# Reading a nanobody interface on a Stress responsive A/B Barrel Domain, one swap at a time

The surface in question is mostly helical. Small nonpolar side chains form its middle, a proline and an aspartate lie to one side, and charged residues are scattered around the rest. The target is a Stress responsive A/B Barrel Domain from Bacteroidia, and the binder is a nanobody. Everything below, structures and outcomes alike, came from a prediction model; no assay was run.

Target sequence: MIKHLVLFKLKAFATEAAKTAKLNEIKKSLEALPATIKVIKSLEVGINVNPDEDYDIALSVEVETMDDLEIYAKHPDHVACGAILRAVMQSRACVDYLI

Starting nanobody sequence: QVQLVETGGGLVQAGGSLRLSCAASGNFLRIEMMGWYRQAPGKQRELVAAITSEGVIIYADSVQGRFTISRDNAKNAVYLQMNSLTPEDTAVYFCNAAVPSEEKRYGFEDYWGQGTQVTVSS

Folding the sequences together gives this model.
């Protein structure tokens, strides 16, 4: 089993309301993926609640193998979700590990 | 090594329509995703619509039902039909193409056009 853990930091927004709305949009789009991407064994999206920490949102995905991770990453629905992030993402960090 | 050329911007009255076109050229194996983004003065660039090579489409909530994206894979072109335009649609519209990265197995490289101005007068 592979855990795919990703952190995203968004660019600056003019208001906190606009940033919160965007984070909720990203969360909703990512949470829809298990319905169509069958290699996903579990998926969780968390929005940061600690103002002292730098990253804004976390994605946790479990897949069985590294080959399944590639199927997930290249899946058209996952690629489409990436379109939302491309406009607003400042940085991304990722670790993939065995569980 | 992807070049994107946008056309179709301009000035239009509220309630009107415009059609944006973008064609990609250059050295690439395939373009996985093409789309339109916009940036109004003082705001972040935001997604308007995007479409994958397999035909999966995503729209921003603010344009759903008014805008239609389509793609011609043979021409590597993407189109945006914009109907029922309002002054809030005023922005520079950028074409985007996402190409599989040569350096990362799962990654994409983003390419952007120079933008075309859309102005909707009240």
């Amino acid at each position: 089993m592979i855990k795919h853990l990703v952190l995203f930091k968004l660019k600056a927004f003019a208001t906190e309301a606009a940033k919160t709305a965007k984070l909720n949009e990203i969360k909703k789009s990512l949470e829809a993926l298990p319905a169509t991407i069958k290699v996903i064994k579990s998926l969780e999206v968390g929005i940061n609640v600690n103002p002292d920490e730098d990253y804004d949102i976390a994605l946790s995905v479990e897949v069985e193998t590294m080959d399944d991770l590639e199927i997930y990453a290249k899946h058209p629905d996952h690629v489409a979700c990436g379109a939302i992030l491309r406009a607003v993402m400042q940085s991304r960090a990722c670790v993939d590990y065995l569980i | 090594q992807v070049q994107l050329v946008e056309t179709g911007g301009g000035l239009v009255q509220a309630g009107g329509s415009l059609r944006l076109s973008c064609a990609a050229s250059g050295n690439f194996l395939r373009i996985e995703m093409m789309g339109w983004y916009r940036q109004a003065p003082g705001k972040q660039r935001e997604l308007v619509a995007a479409i994958t090579s397999e035909g999966v489409i995503i729209y921003a909530d603010s344009v759903q039902g008014r805008f239609t994206i389509s793609r011609d894979n043979a021409k590597n072109a993407v189109y945006l039909q914009m109907n029922s335009l309002t002054p809030e649609d005023t922005a520079v519209y950028f074409c985007n193409a996402a190409v599989p990265s040569e350096e990362k197995r799962y990654g994409f490289e983003d390419y952007w056009g120079q933008g075309t101005q859309v102005t909707v007068s009240s």

Residues are numbered sequentially along each chain, not by an antibody scheme.

In the starting model, CDR1 placed the nanobody's Met33 on the target's Val79, Ala80 and Ala83, with Glu32 also against Val79. In CDR2, Thr52, Glu54 and Val56 lay against the target's Pro76, while Ile58 touched Ile84. CDR3 supplied Tyr106 against Glu70 and Ala73, Phe108 against Val79, and two salt bridges: Arg105 to Glu70 and Asp110 to Arg86. Framework residues Tyr37, Gln44 and Leu47 covered the edge around Lys11, Ala12, Ala83, Ile84 and Ala87.

Each trial altered the working design, meaning the best predicted so far, and was compared with it.

## Trial 1: glutamate 54 to tyrosine

This CDR2 swap was predicted to bind worse, so the starting sequence remained the working design. Glu54 had rested against the target's Pro76. The model could not place Tyr54 reliably, and that contact went with it. Tyrosine is much bulkier than glutamate and carries no charge; a likely reason is that the space beside Pro76 does not easily take the larger ring.

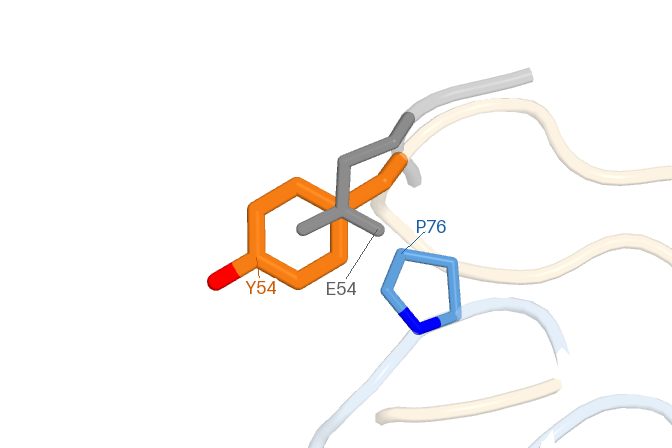
Close-up of glutamate 54 to tyrosine, with the old side chain in gray, the new one in orange and the target's Pro76 in blue. The close-ups each come from a single predicted structure, whose polar contacts are dashed; only those that persist from model to model count as bonds in the text.

## Trial 2: glutamate 109 to aspartate

Predicted affinity stayed about the same, and the working design was kept. Position 109 is in CDR3, and neither the glutamate nor the aspartate held a steady contact with the target. The swap keeps the negative charge and shortens the side chain, which probably matters little where nothing is being touched. Elsewhere, Val56 picked up Asp77, while Asp110 lost its packing against Arg86.

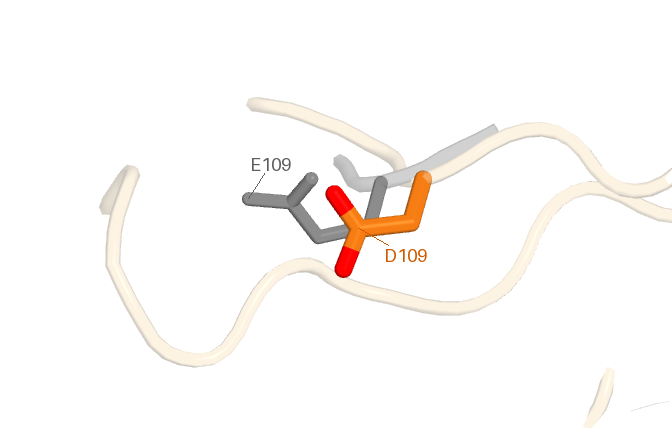
Close-up of glutamate 109 to aspartate, where no target residue is close enough to be drawn.

## Trial 3: methionine 33 to threonine, with isoleucine 58 to lysine

The calculation favored this pair, and it became the working design. In CDR1, Met33 had covered Val79, Ala80 and Ala83; Thr33 made only slight contact with Val79 and Arg86. In CDR2, Ile58 had touched Ile84 alone, whereas Lys58 lay against Ala80 and Ile84 and hydrogen-bonded to Ser29. The nanobody's Glu46 and Asp61 also formed salt bridges with Lys22 and Lys28. The new contacts at 58 look like the more probable source of the gain, but the swaps were made together, so this trial cannot divide the credit.

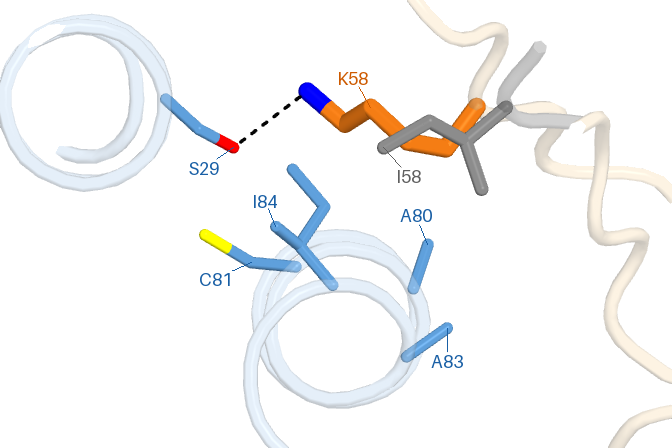
Close-up of isoleucine 58 to lysine, with the target's Ser29, Ala80, Cys81, Ala83 and Ile84.

## Trial 4: glutamate 32 to tyrosine, with tyrosine 106 to lysine

Together these were predicted to bind far worse, and the working design stood. Glu32, in CDR1, had only grazed Val79, and Tyr32 found no steady partner. In CDR3, Tyr106 had packed on Glu70, Ala73 and Lys74; Lys106 instead sat near Lys74, with two positive charges facing each other. That repulsion may have contributed, though neither swap can be blamed alone. Glu46 also lost its salt bridge to Lys22, and Lys58 its hydrogen bond to Ser29.

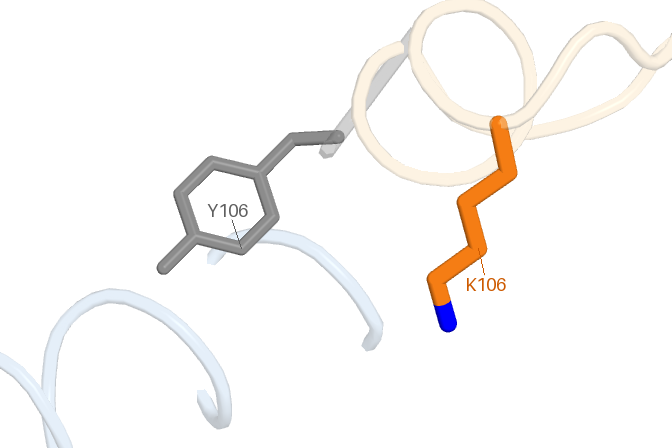
Close-up of tyrosine 106 to lysine, with the old binder laid onto the new pose and no target residue close enough to be drawn.

## Trial 5: tyrosine 106 to leucine

On its own, this CDR3 swap left predicted affinity about the same, and the working design did not change. Leu106 kept the packing on Glu70 and Ala73 that Tyr106 had provided, but lost Lys74. Leucine is nonpolar and still sizable, which may be enough to cover this patch without an aromatic ring. The salt bridges from Glu46 and Asp61 disappeared as well, yet the prediction hardly moved.

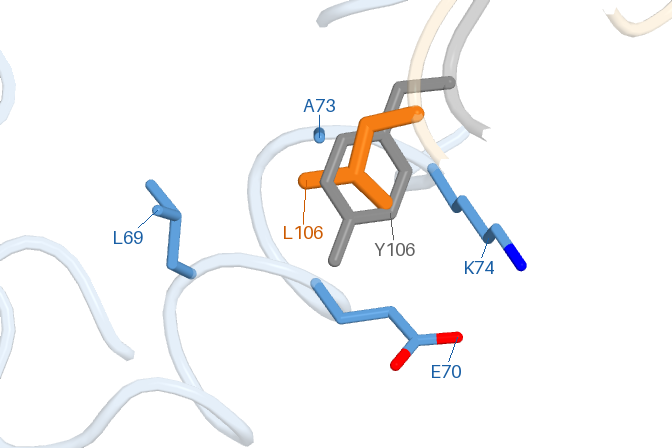
Close-up of tyrosine 106 to leucine, with the target's Leu69, Glu70, Ala73 and Lys74.

## Trial 6: alanine 98 to phenylalanine, with tyrosine 106 to serine

This CDR3 pair was expected to reduce affinity by a large margin, and it was not carried forward. Ala98 had merely brushed Arg86, while Phe98 packed against it. Ser106, by contrast, held none of the contacts Tyr106 had made with Glu70, Ala73 and Lys74. Serine is small and polar, so it probably covers that patch poorly, but the bulky ring at 98 could equally have done harm. The trial does not separate them.

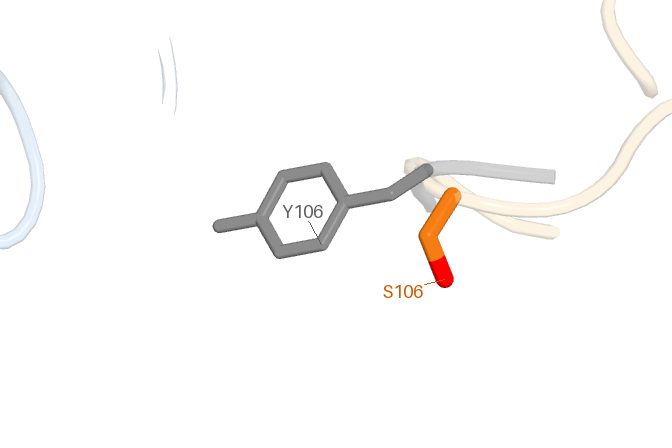
Close-up of tyrosine 106 to serine, with the old binder laid onto the new pose and no target residue close enough to be drawn.

## Trial 7: phenylalanine 108 to leucine

Predicted affinity increased, and this CDR3 swap joined the working design. Phe108 had packed on Val79; Leu108 packed on Arg86 instead. Thr33 now hydrogen-bonded to Arg86 too, and the backbone of Asp61 to Glu25. One reading is that leucine, smaller than phenylalanine but still nonpolar, fits better beside Arg86.

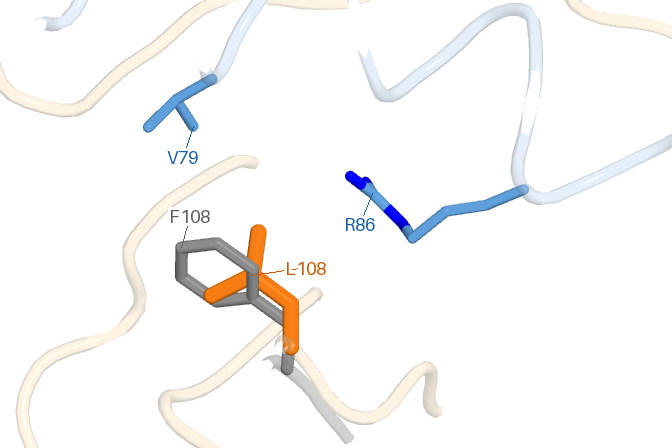
Close-up of phenylalanine 108 to leucine, with the target's Val79 and Arg86.

## Trial 8: alanine 98 to leucine

The calculation strongly disfavored this swap, and the working design was retained. Leu98 gained firm packing on Arg86, where Ala98 had made only light contact. Even so, Thr33 lost its hydrogen bond to Arg86, Gln44 its packing on Lys11, and Glu46 its salt bridge to Lys22. The larger side chain probably crowds this part of CDR3, so that one added contact comes at the expense of several others.

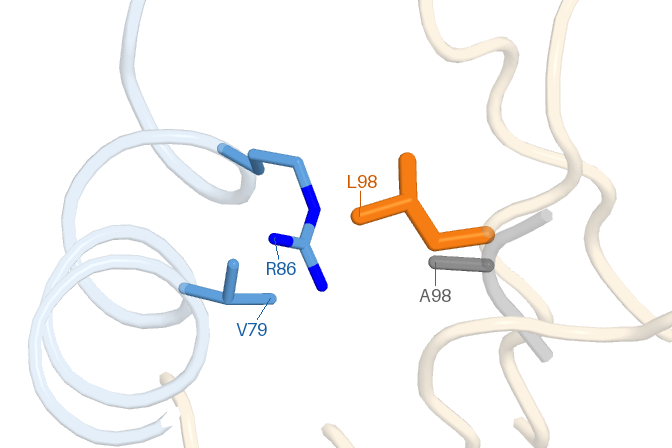
Close-up of alanine 98 to leucine, with the target's Val79 and Arg86.

## Trial 9: lysine 58 to isoleucine

This swap restored the starting residue at 58 and was predicted to bind worse; lysine stayed. Ile58 still packed on Ala80 and Ile84, as Lys58 had, but the hydrogen bond to Ser29 was gone. Isoleucine has no polar group on its side chain to replace it, which plausibly explains the loss. Unlike trial 3, this test isolated position 58, and it supports lysine there.

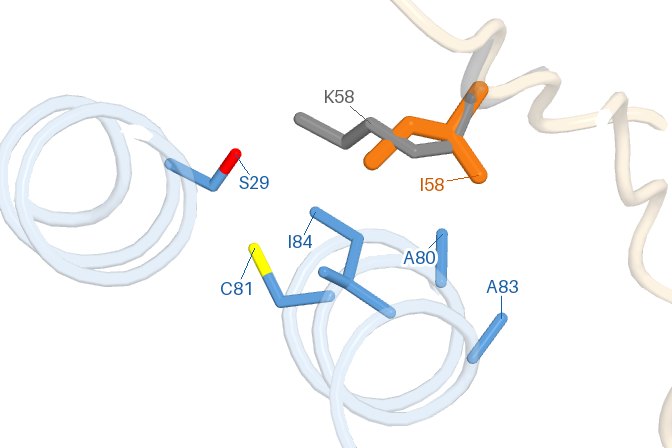
Close-up of lysine 58 to isoleucine, with the target's Ser29, Ala80, Cys81, Ala83 and Ile84.

## Trial 10: valine 56 to isoleucine

A small change in CDR2 was predicted to bind far worse, and valine was kept. Val56 had touched both Pro76 and Asp77; Ile56 held on to Pro76 only. Thr33 also lost its hydrogen bond to Arg86, although Arg45 gained packing on Ala87 and Asp110 on Arg86. Isoleucine is slightly larger than valine, so a tight fit here is a reasonable inference, but the contacts alone do not account for so large a drop.

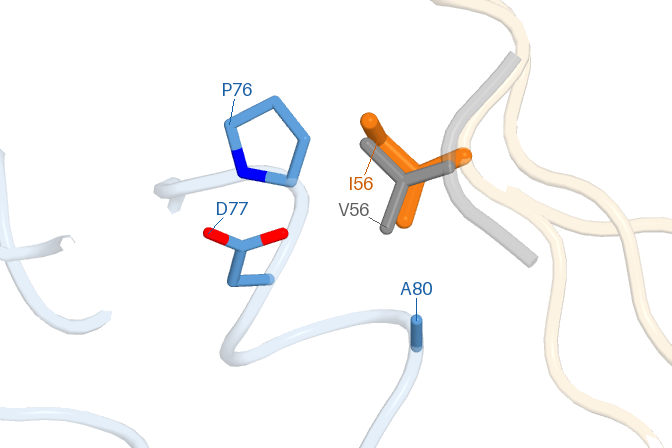
Close-up of valine 56 to isoleucine, with the target's Pro76, Asp77 and Ala80.

## Trial 11: threonine 33 to leucine

This CDR1 swap was expected to enhance affinity, and it entered the working design. Thr33 had hydrogen-bonded to Arg86. Leu33 gave that up and packed on Val79 and Ala83, two of the residues Met33 had covered at the start. A nonpolar side chain probably suits these nonpolar neighbors better than a polar one. Thr52 also gained packing on Pro76 and Val79, and Arg45 on Ala87.

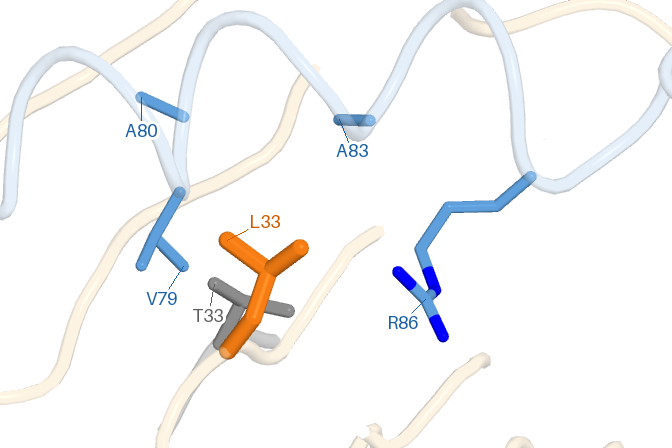
Close-up of threonine 33 to leucine, with the target's Val79, Ala80, Ala83 and Arg86.

## Trial 12: lysine 104 to arginine

The prediction was about level, and the working design remained in place. Lys104, in CDR3, had no steady contact with the target. Arg104 came near the target's Arg92, a pairing of like charges that would not be expected to help. Tyr106 regained packing on Lys74, and the net effect was close to nothing.

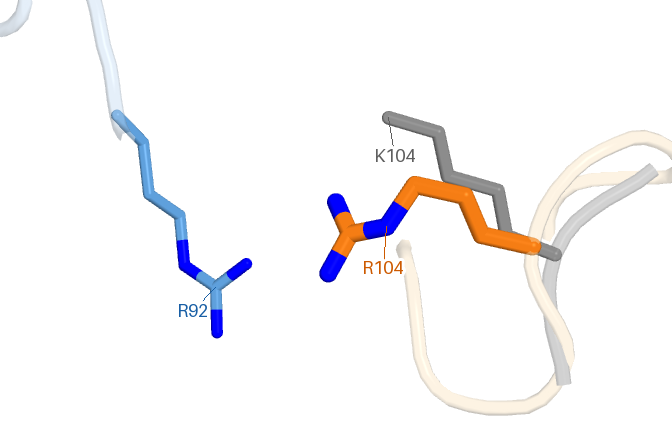
Close-up of lysine 104 to arginine, with the target's Arg92.

## Trial 13: valine 56 to leucine

Predicted affinity decreased, so valine held its place in CDR2. Leu56 touched the same two residues as Val56, Pro76 and Asp77, so the direct contacts do not explain the result. The one recorded loss was elsewhere: the backbone of Leu108 no longer hydrogen-bonded to Arg86. Leucine, like isoleucine, is larger than valine, and size may again be the problem.

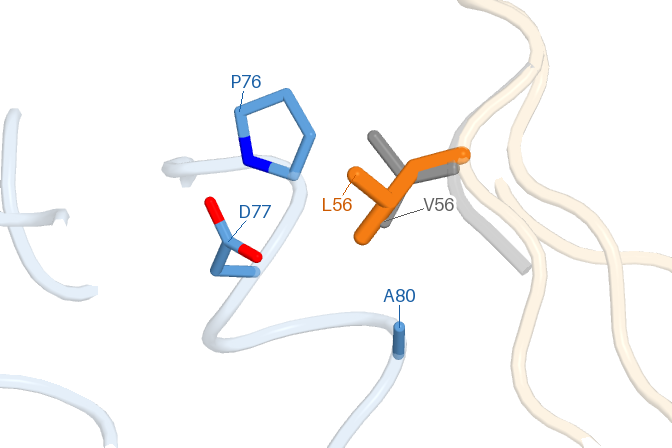
Close-up of valine 56 to leucine, with the target's Pro76, Asp77 and Ala80.

## Trial 14: valine 99 to isoleucine

This CDR3 swap made little predicted difference and was not adopted. Neither Val99 nor Ile99 steadily touched the target, and no other contact changed. Adding a little nonpolar bulk away from the interface would be expected to have a small effect.

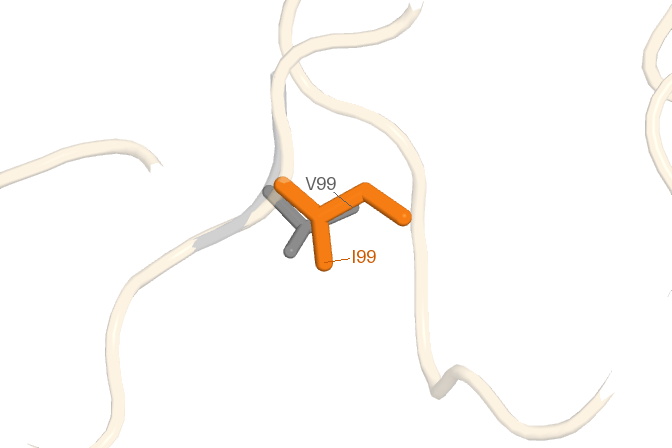
Close-up of valine 99 to isoleucine, where no target residue is close enough to be drawn.

## Trial 15: leucine 29 to glycine

Removing this CDR1 side chain was predicted to be nearly neutral, and the working design kept its leucine. Leu29 had no steady contact with the target to lose. Asp61 gained a salt bridge with Lys28, but no clear benefit followed.

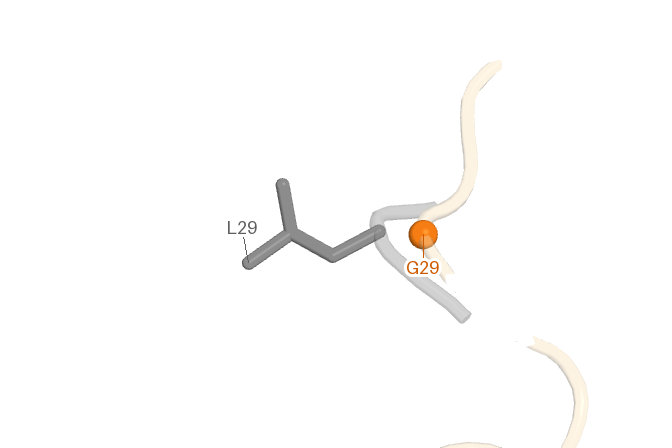
Close-up of leucine 29 to glycine, where no target residue is close enough to be drawn.

## Trial 16: lysine 58 to leucine

The calculation disfavored this swap, and lysine stayed in CDR2. Lys58 had hydrogen-bonded to Ser29 and packed on Ala80 and Ile84; Leu58 kept only Ile84. As with isoleucine, a purely nonpolar side chain could not replace the polar contact, the likeliest reason for the decline.

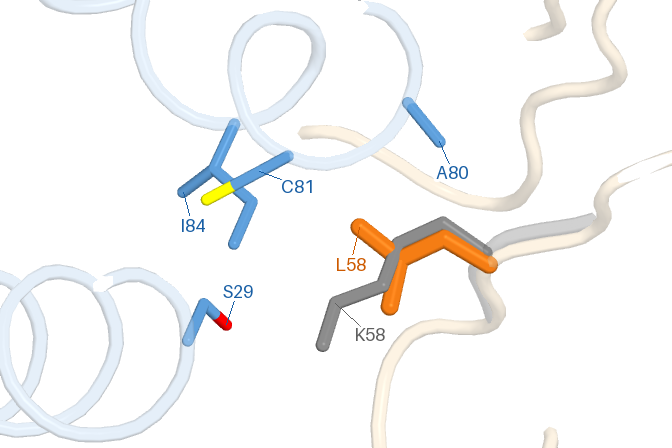
Close-up of lysine 58 to leucine, with the target's Ser29, Ala80, Cys81 and Ile84.

## Trial 17: leucine 108 to threonine

This CDR3 swap was predicted to bind worse and went no further. Leu108 had packed on Arg86 and hydrogen-bonded to it through its backbone. Thr108 kept a hydrogen bond to Arg86 but lost the packing, and Ala98 lost its packing there too. Arg105 gained contacts with Asp67 and Glu70, evidently without compensating. Threonine's smaller, more polar side chain probably covers Arg86 less well.

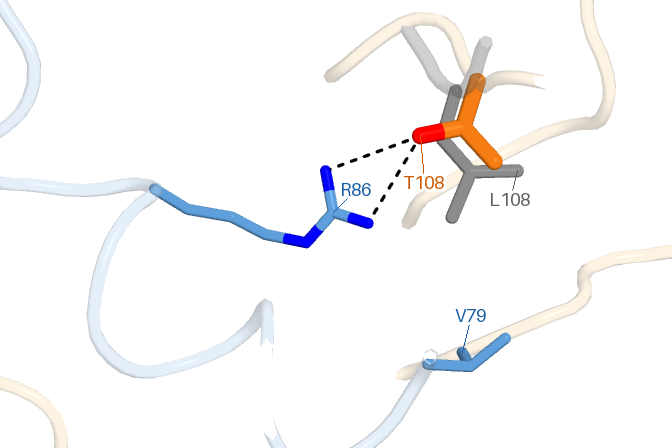
Close-up of leucine 108 to threonine, with the target's Val79 and Arg86.

## Trial 18: glutamate 109 to arginine

Reversing the charge at this CDR3 position left predicted affinity about the same, and the working design was unchanged. Glu109 and Arg109 each made only marginal contact with Arg86. A charge swap might be expected to matter near an arginine, but so slight a contact probably gives it little influence. Asp61 gained a salt bridge with Lys28, while Ala98 lost its packing on Arg86.

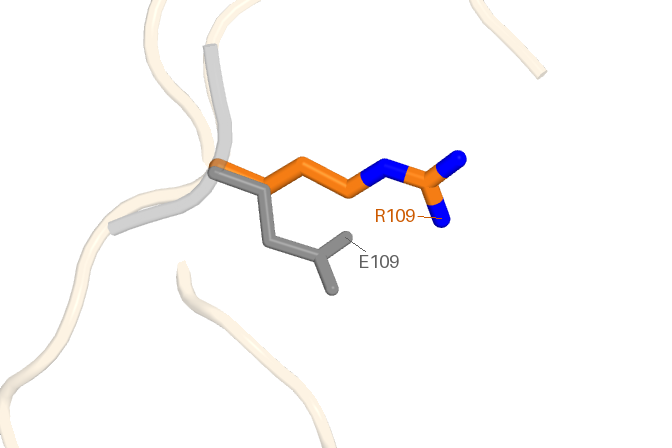
Close-up of glutamate 109 to arginine, where no target residue is close enough to be drawn.

## The final design and what this target wants

The best design overall was the one set in trial 11. It differs from the start by leucine 33, lysine 58 and leucine 108, and is predicted to bind far better.

Final nanobody sequence: QVQLVETGGGLVQAGGSLRLSCAASGNFLRIELMGWYRQAPGKQRELVAAITSEGVIKYADSVQGRFTISRDNAKNAVYLQMNSLTPEDTAVYFCNAAVPSEEKRYGLEDYWGQGTQVTVSS

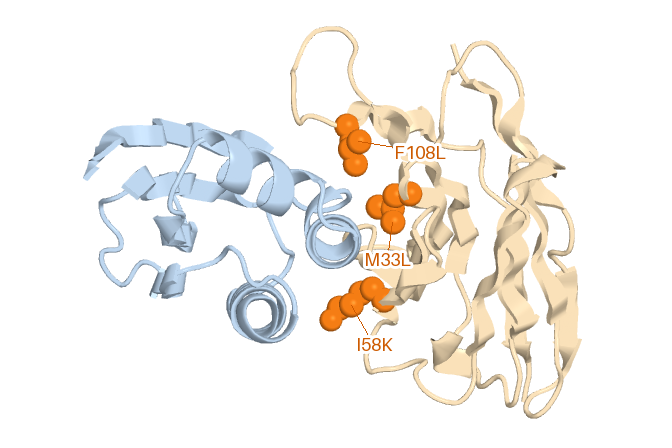
The whole final complex, with the target in pale blue, the binder in pale orange and the side chains that differ from the start as orange spheres.

The predictions favor a nonpolar side chain at binder position 33, facing the target's Val79 and Ala83. Leucine beat threonine there, though it was never compared directly with the original methionine. At 58 they favor lysine, which reaches Ser29 while packing on Ala80 and Ile84; isoleucine and leucine each did worse alone. At 108, leucine against Arg86 was preferred to both phenylalanine and threonine.

Position 56 appears to want valine beside Pro76 and Asp77, since both larger residues tested were disfavored. Glutamate 54 is best not exchanged for tyrosine. At 98, a small alanine seems safest: leucine alone was strongly disfavored, and phenylalanine failed in a pair. Position 106 accepted tyrosine or leucine over Glu70 and Ala73; lysine and serine appeared only in poor pairs, so the case against them is suggestive.

Positions 29, 99, 104 and 109 offered little to gain from the swaps tried. The broader lesson is that an extra contact did not guarantee a better prediction: the favored side chains matched their neighbors in size and polarity without disturbing the contacts around them.